# Mutating a minibinder against an archaeal acetyltransferase

The target was ribosomal protein S18-alanine N-acetyltransferase from Candidatus Bathyarchaeota archaeon.

Target sequence: MEFRIRRATFEDLNSLVEIEAECFTDEAFTKNQLEYCLKSSDFVSLVALVDEKIVGFIIGSIEILGNETAGHVYTLDIMKEYRKKGFGGKLLDSFESILVEKGVRTVYLEVRVDNIPARRLYSKHGYRPFKTLKDYYEPKVDAVMLRKFLRP

Starting binder sequence: METADAEIEKLKREAKNYEELSNLADEVAREFIAAVSEAKAEYGADSPEAKELRAQLRWFRKMVNELEELVYLLEKAQ

All structures and outcomes below were computed predictions, and none was confirmed by experiment.

## Trial 1

Binder glutamate 52 was mutated to histidine, and arginine 61 to methionine. Glu52 had grazed target Thr30, while Arg61 had hydrogen-bonded to the backbone of target Asp135 and Tyr136.

The pair was predicted to bind worse than the starting design, which remained the template, the best design so far. Met61 lay against Tyr136 without those bonds, a plausible cause, although the mutations were not tested separately.

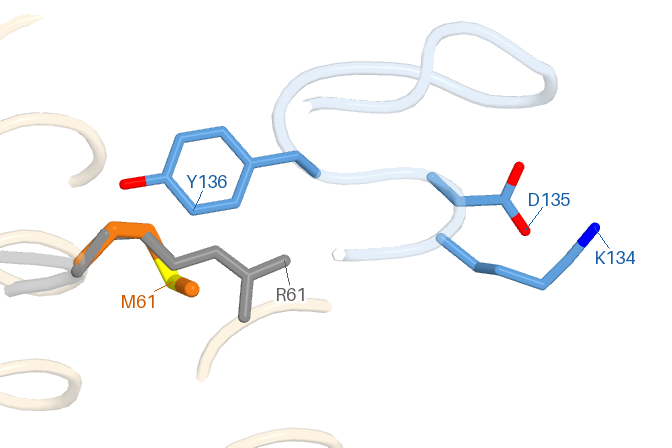
Arginine 61 to methionine near target Asp135 and Tyr136, with the old side chain gray, the new one orange and target residues blue. These views use one predicted model apiece and draw its polar contacts as dashes; the text counts only contacts that most of the models share.

## Trial 2

Binder tryptophan 59, nestled among target Phe29, Gln33, Tyr36, Cys37 and Tyr74, was mutated to isoleucine.

This design underperformed badly in silico. Ile59 no longer reached Tyr36 or Cys37, suggesting that this aromatic pocket needed a large side chain to fill it.

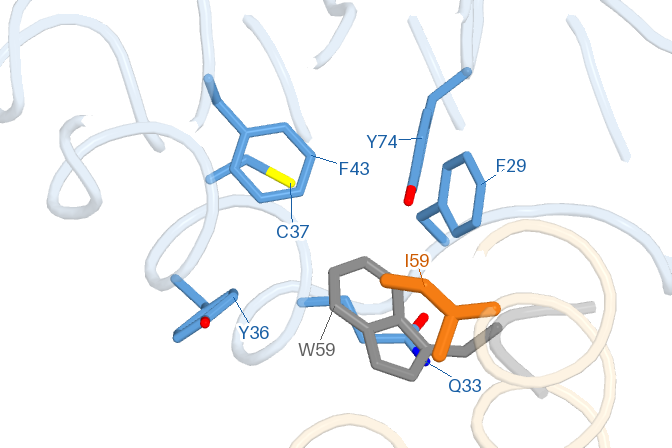
Tryptophan 59 to isoleucine, with target Phe29, Tyr36, Cys37 and Tyr74.

## Trial 3

Binder lysine 51, which only brushed target Thr25 and Asp26, was changed to histidine.

Predicted binding was about the same, and the template was retained. His51 rested against Asp26, a contact that apparently added little.

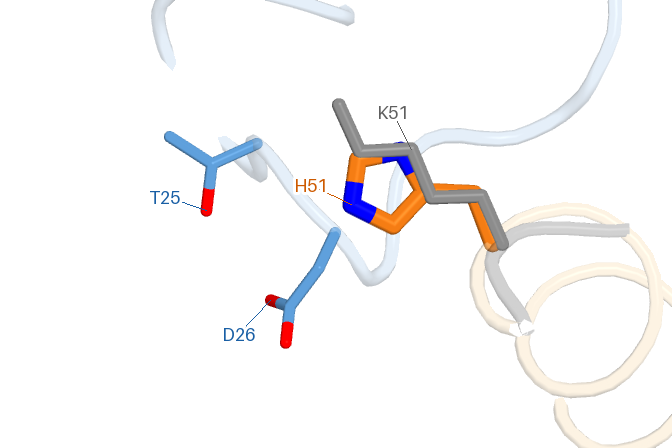
Lysine 51 to histidine, beside target Thr25 and Asp26.

## Trial 4

Binder asparagine 65 was mutated to glutamate. Its amide had hydrogen-bonded to target Glu110 and Tyr136.

The variant roughly matched the template in silico and was not adopted. Glu65 still touched target Glu110 and Met145, but lost both bonds and brought two negative charges together. The contacts did not explain this tolerance.

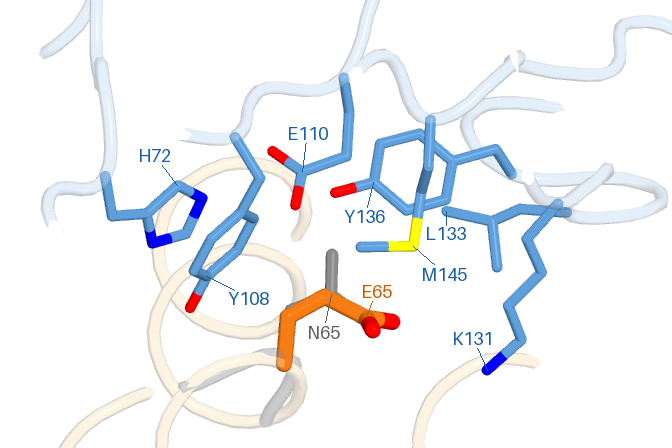
Asparagine 65 to glutamate, with target Glu110, Tyr136 and Met145.

## Trial 5

Binder lysine 51, at the fringe of target Thr25 and Asp26, was mutated to glutamate.

The design was predicted to bind worse. Glu51 made no lasting contact, and binder Arg54 lost touch with target Glu27. Since histidine had been tolerated, repulsion from this acidic loop seemed a likelier cause than the loss of lysine.

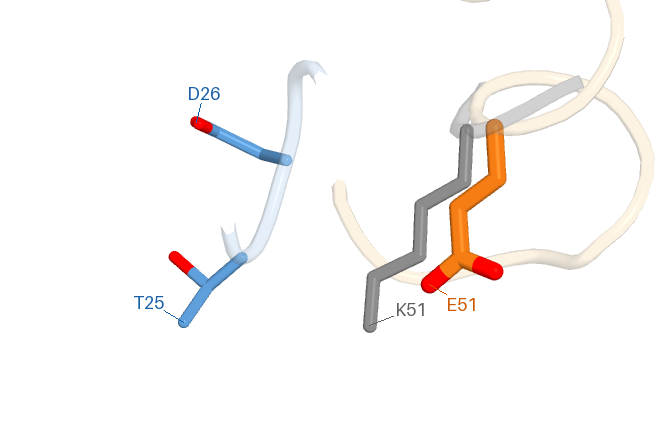
Lysine 51 to glutamate, beside target Thr25 and Asp26.

## Trial 6

Two binder mutations came together: arginine 54 to histidine and leucine 73 to glutamate. Arg54 had leaned on target Asp26 and Glu27, and Leu73 had scarcely reached target Glu68.

The pair outperformed the template in silico and replaced it. His54 kept both neighbors and added a hydrogen bond to the backbone of target Tyr137, while Glu73 settled against Glu68. Bridging two target loops may have helped, but neither mutation could be credited alone.

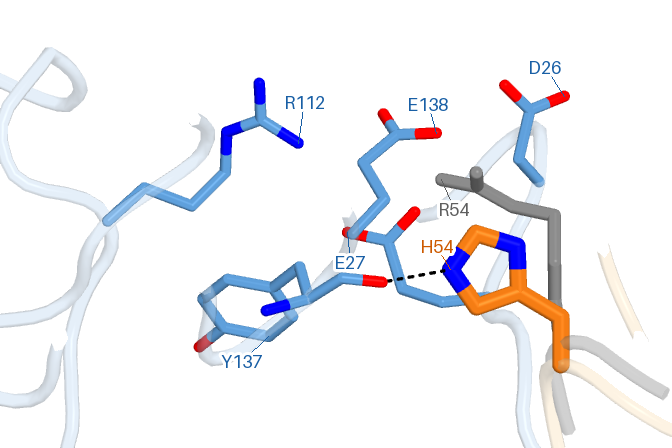
Arginine 54 to histidine, with target Asp26, Glu27 and Tyr137.

## Trial 7

Binder alanine 55, whose backbone hydrogen-bonded to target Gln33, was changed to glutamine.

The result was predicted to bind far worse. Gln55 bonded to Gln33 and touched target Glu27 and Thr30, but elsewhere the salt bridge from binder Glu69 to target Lys131 disappeared. The extra bulk may have disturbed how the helix sat.

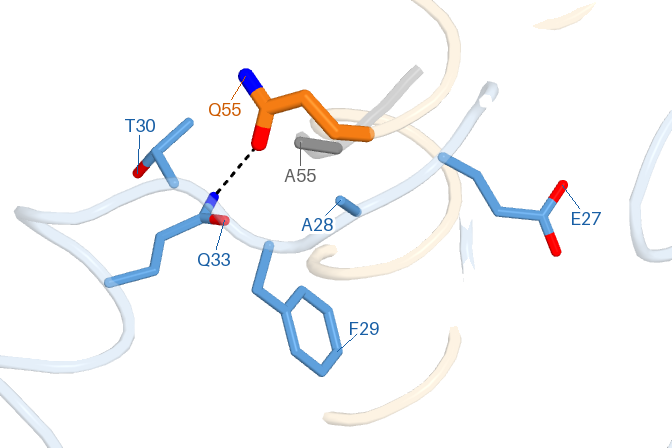
Alanine 55 to glutamine, with target Glu27, Thr30 and Gln33.

## Trial 8

This trial changed binder histidine 54 to glutamate and leucine 74 to tyrosine. His54 had linked target Asp26 and Glu27 with Tyr137, and Leu74 had rested on target Leu65 and Glu68.

In silico, the pair underperformed by a wide margin. Glu54 lost the Tyr137 bond and put its negative charge beside Asp26, while Tyr74 made only glancing contacts. Repulsion, looser packing or both could have been responsible.

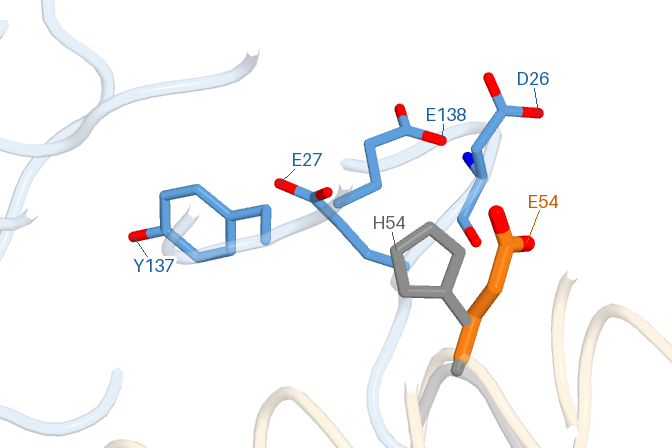
Histidine 54 to glutamate, with target Asp26, Glu27 and Tyr137.

## Trial 9

Binder arginine 58 was mutated to tryptophan. On the target, it had formed a salt bridge with Glu20, hydrogen-bonded to Thr75 and the Glu27 backbone, and lain against Phe24 and Phe29.

Predicted binding became far worse. Trp58 could not be placed reliably, so its contacts were uncertain. A bulky, neutral ring probably could not replace arginine's flexible stem and charged tip.

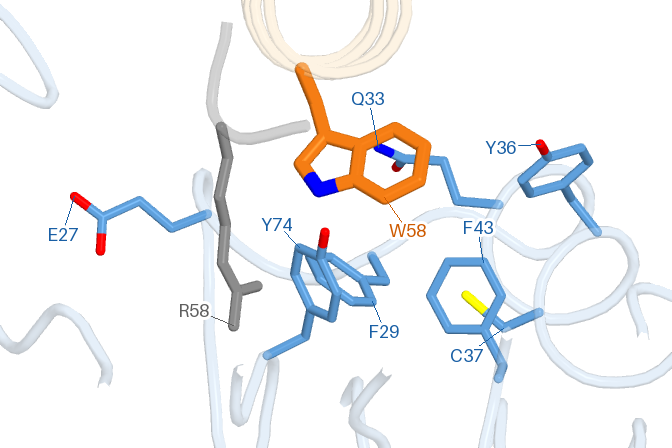
Arginine 58 to tryptophan, with target Glu27, Phe29, Tyr36 and Tyr74.

## Trial 10

Binder leucine 74, in contact with target Leu65 and Glu68, was changed to glutamate.

The prediction hardly moved, and the template stayed. Glu74 gave up that packing and sat near the like-charged Glu68, suggesting that this position near the helix end contributed little.

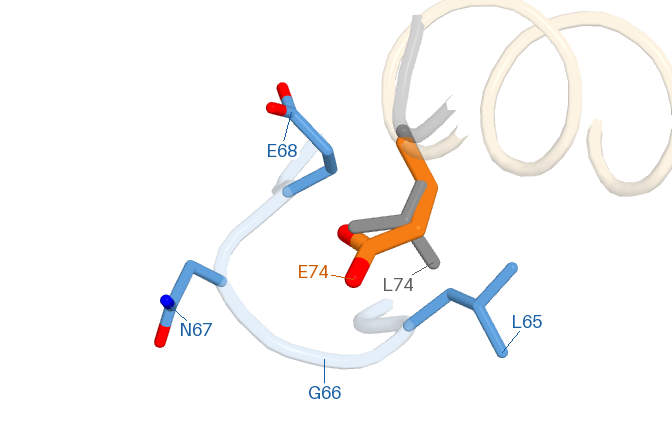
Leucine 74 to glutamate, beside target Leu65 and Glu68.

## Trial 11

Binder lysine 62 was mutated to serine. It had formed a salt bridge with target Glu110 and hydrogen bonds with target His72, Val73 and Tyr74.

The variant performed about equally in silico and was not carried forward. Ser62 kept only a contact with Tyr74, which binder Met63 now also touched. That packing may have compensated, or lysine's polar bonds may have barely repaid the cost of shedding water.

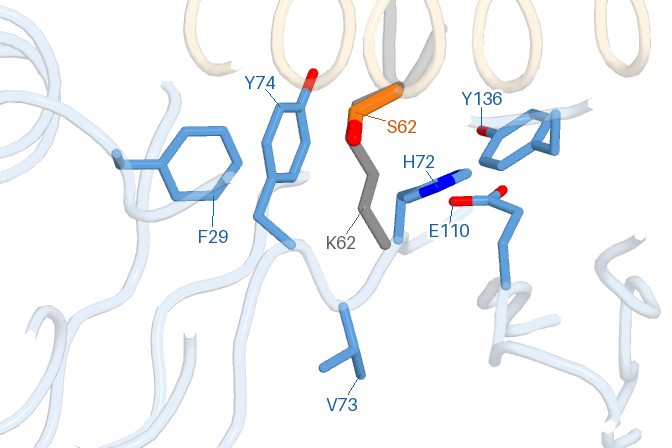
Lysine 62 to serine, with target His72, Tyr74 and Glu110.

## Trial 12

The binder mutations were aspartate 46 to asparagine and arginine 61 to glutamine. Asp46 had sat near the like-charged target Asp26, and Arg61 had bonded to the backbone of target Asp135 and Tyr136.

Together they underperformed in silico. Asn46 had no stable contact, and Gln61 bonded to Tyr136 but not Asp135. As in trial 1, this pointed to a role for Arg61 without isolating it.

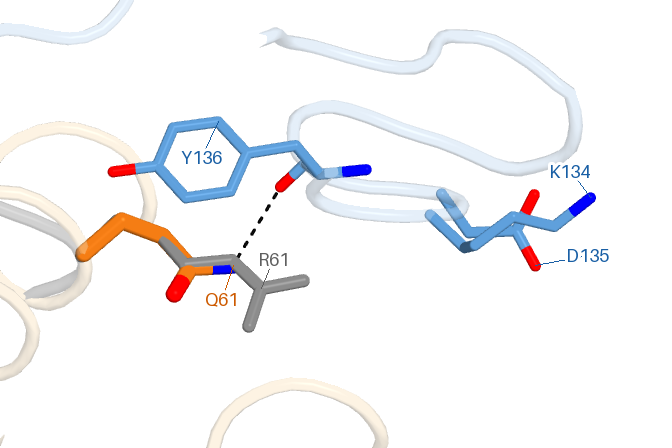
Arginine 61 to glutamine, beside target Asp135 and Tyr136.

## Trial 13

Binder glutamate 66 was changed to leucine. It had touched target His72 and hydrogen-bonded to target Ser61 and the Glu63 backbone, close to Glu63's negative charge.

This design was predicted to bind better and became the template. Leu66 fitted against target Glu63, His72 and Tyr108. Relief of repulsion and added nonpolar contact probably outweighed the lost hydrogen bonds.

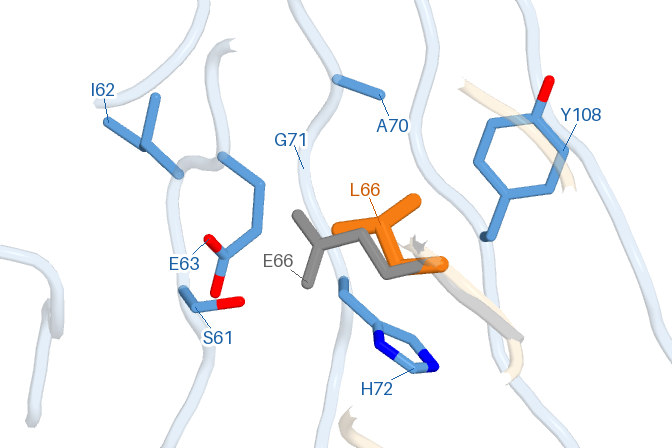
Glutamate 66 to leucine, with target Ser61, Glu63, His72 and Tyr108.

## Trial 14

Binder glutamate 69 was mutated to lysine, and glutamate 73 back to leucine. Glu69 had paired with target Lys131 and touched target Tyr108, Phe130 and Met145, while Glu73 had lain against target Glu68.

The combination was predicted to bind worse. Lys69 kept only Tyr108 of those partners and approached the positive target Arg147, whereas Leu73 still touched Glu68. The charge reversal seemed the likelier cause, though it was not tested alone.

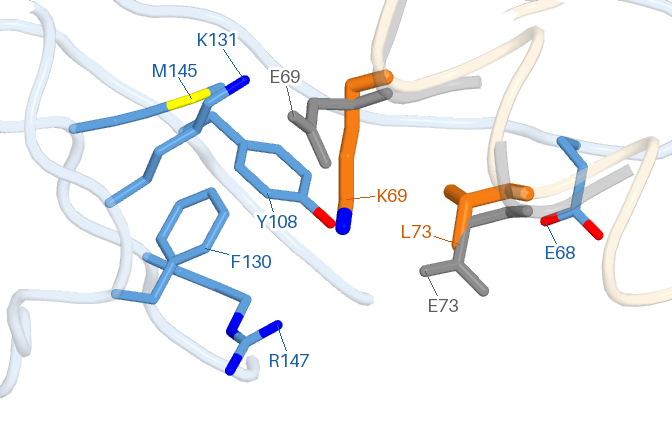
Glutamate 69 to lysine and glutamate 73 to leucine, with target Glu68, Tyr108, Lys131 and Arg147.

## Trial 15

Binder asparagine 65, hydrogen-bonded to target Glu110 and Tyr136, was mutated to aspartate.

The variant outperformed the template in silico and took its place. Unlike the longer glutamate in trial 4, Asp65 kept the Tyr136 bond and also pressed against that residue. A charged acceptor may have strengthened the bond, but with Glu110's like charge nearby, the contacts only partly explained the gain.

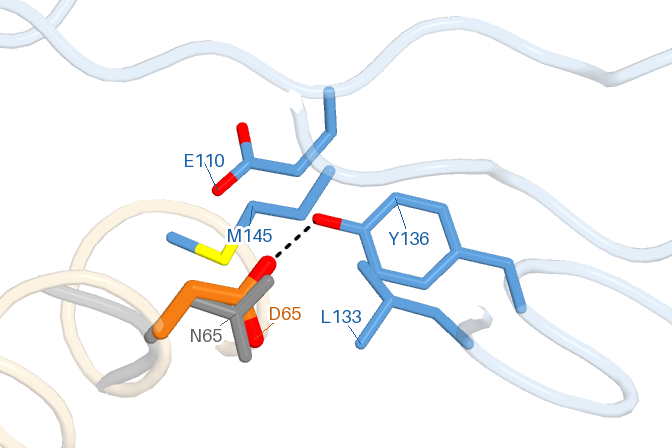
Asparagine 65 to aspartate, with target Glu110 and Tyr136.

## Trial 16

Binder lysine 62, still bonded to target His72, Val73, Tyr74 and Glu110, was changed to leucine.

The design was predicted to bind far worse. Leu62 met target Phe29, Phe43 and Tyr74, the binder shifted, and its His54 and Ala55 lost their hydrogen bonds to the target. Because serine had been tolerated on an earlier template, leucine's branched, nonpolar bulk was a likelier cause than the missing charge.

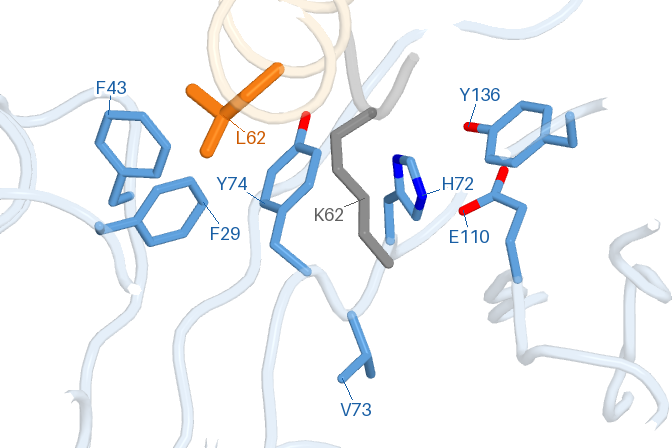
Lysine 62 to leucine, with target Phe29, Phe43, Tyr74 and Glu110.

## The final design and what the target favored

The best design came from trial 15 and was predicted to bind far better than the start, with a confidently modelled interface. It carried arginine 54 to histidine, asparagine 65 to aspartate, glutamate 66 to leucine and leucine 73 to glutamate.

Final sequence: METADAEIEKLKREAKNYEELSNLADEVAREFIAAVSEAKAEYGADSPEAKELHAQLRWFRKMVDLLEELVYELEKAQ

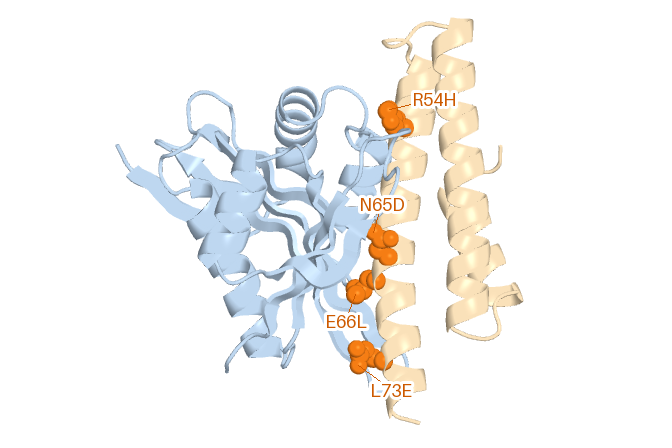
The final complex, with the target pale blue, the binder pale orange and side chains that differ from the start as orange spheres.

The binder's third helix carried most of the interface. There, the predictions favored a large aromatic at 59, arginine at 58 to reach target Glu20, and a small residue at 55. They also favored short, acidic Asp65 beside target Tyr136 and nonpolar Leu66 beside target Glu63. Support for binder His54, Arg61, Glu69 and Glu73 came only from paired mutations.

The predictions disfavored shrinking binder residue 59, enlarging 55, placing tryptophan at 58, and placing leucine at 62, where lysine or serine served. They also argued against new negative charge near target Asp26 and, less certainly, against positive charge facing target Lys131 and Arg147.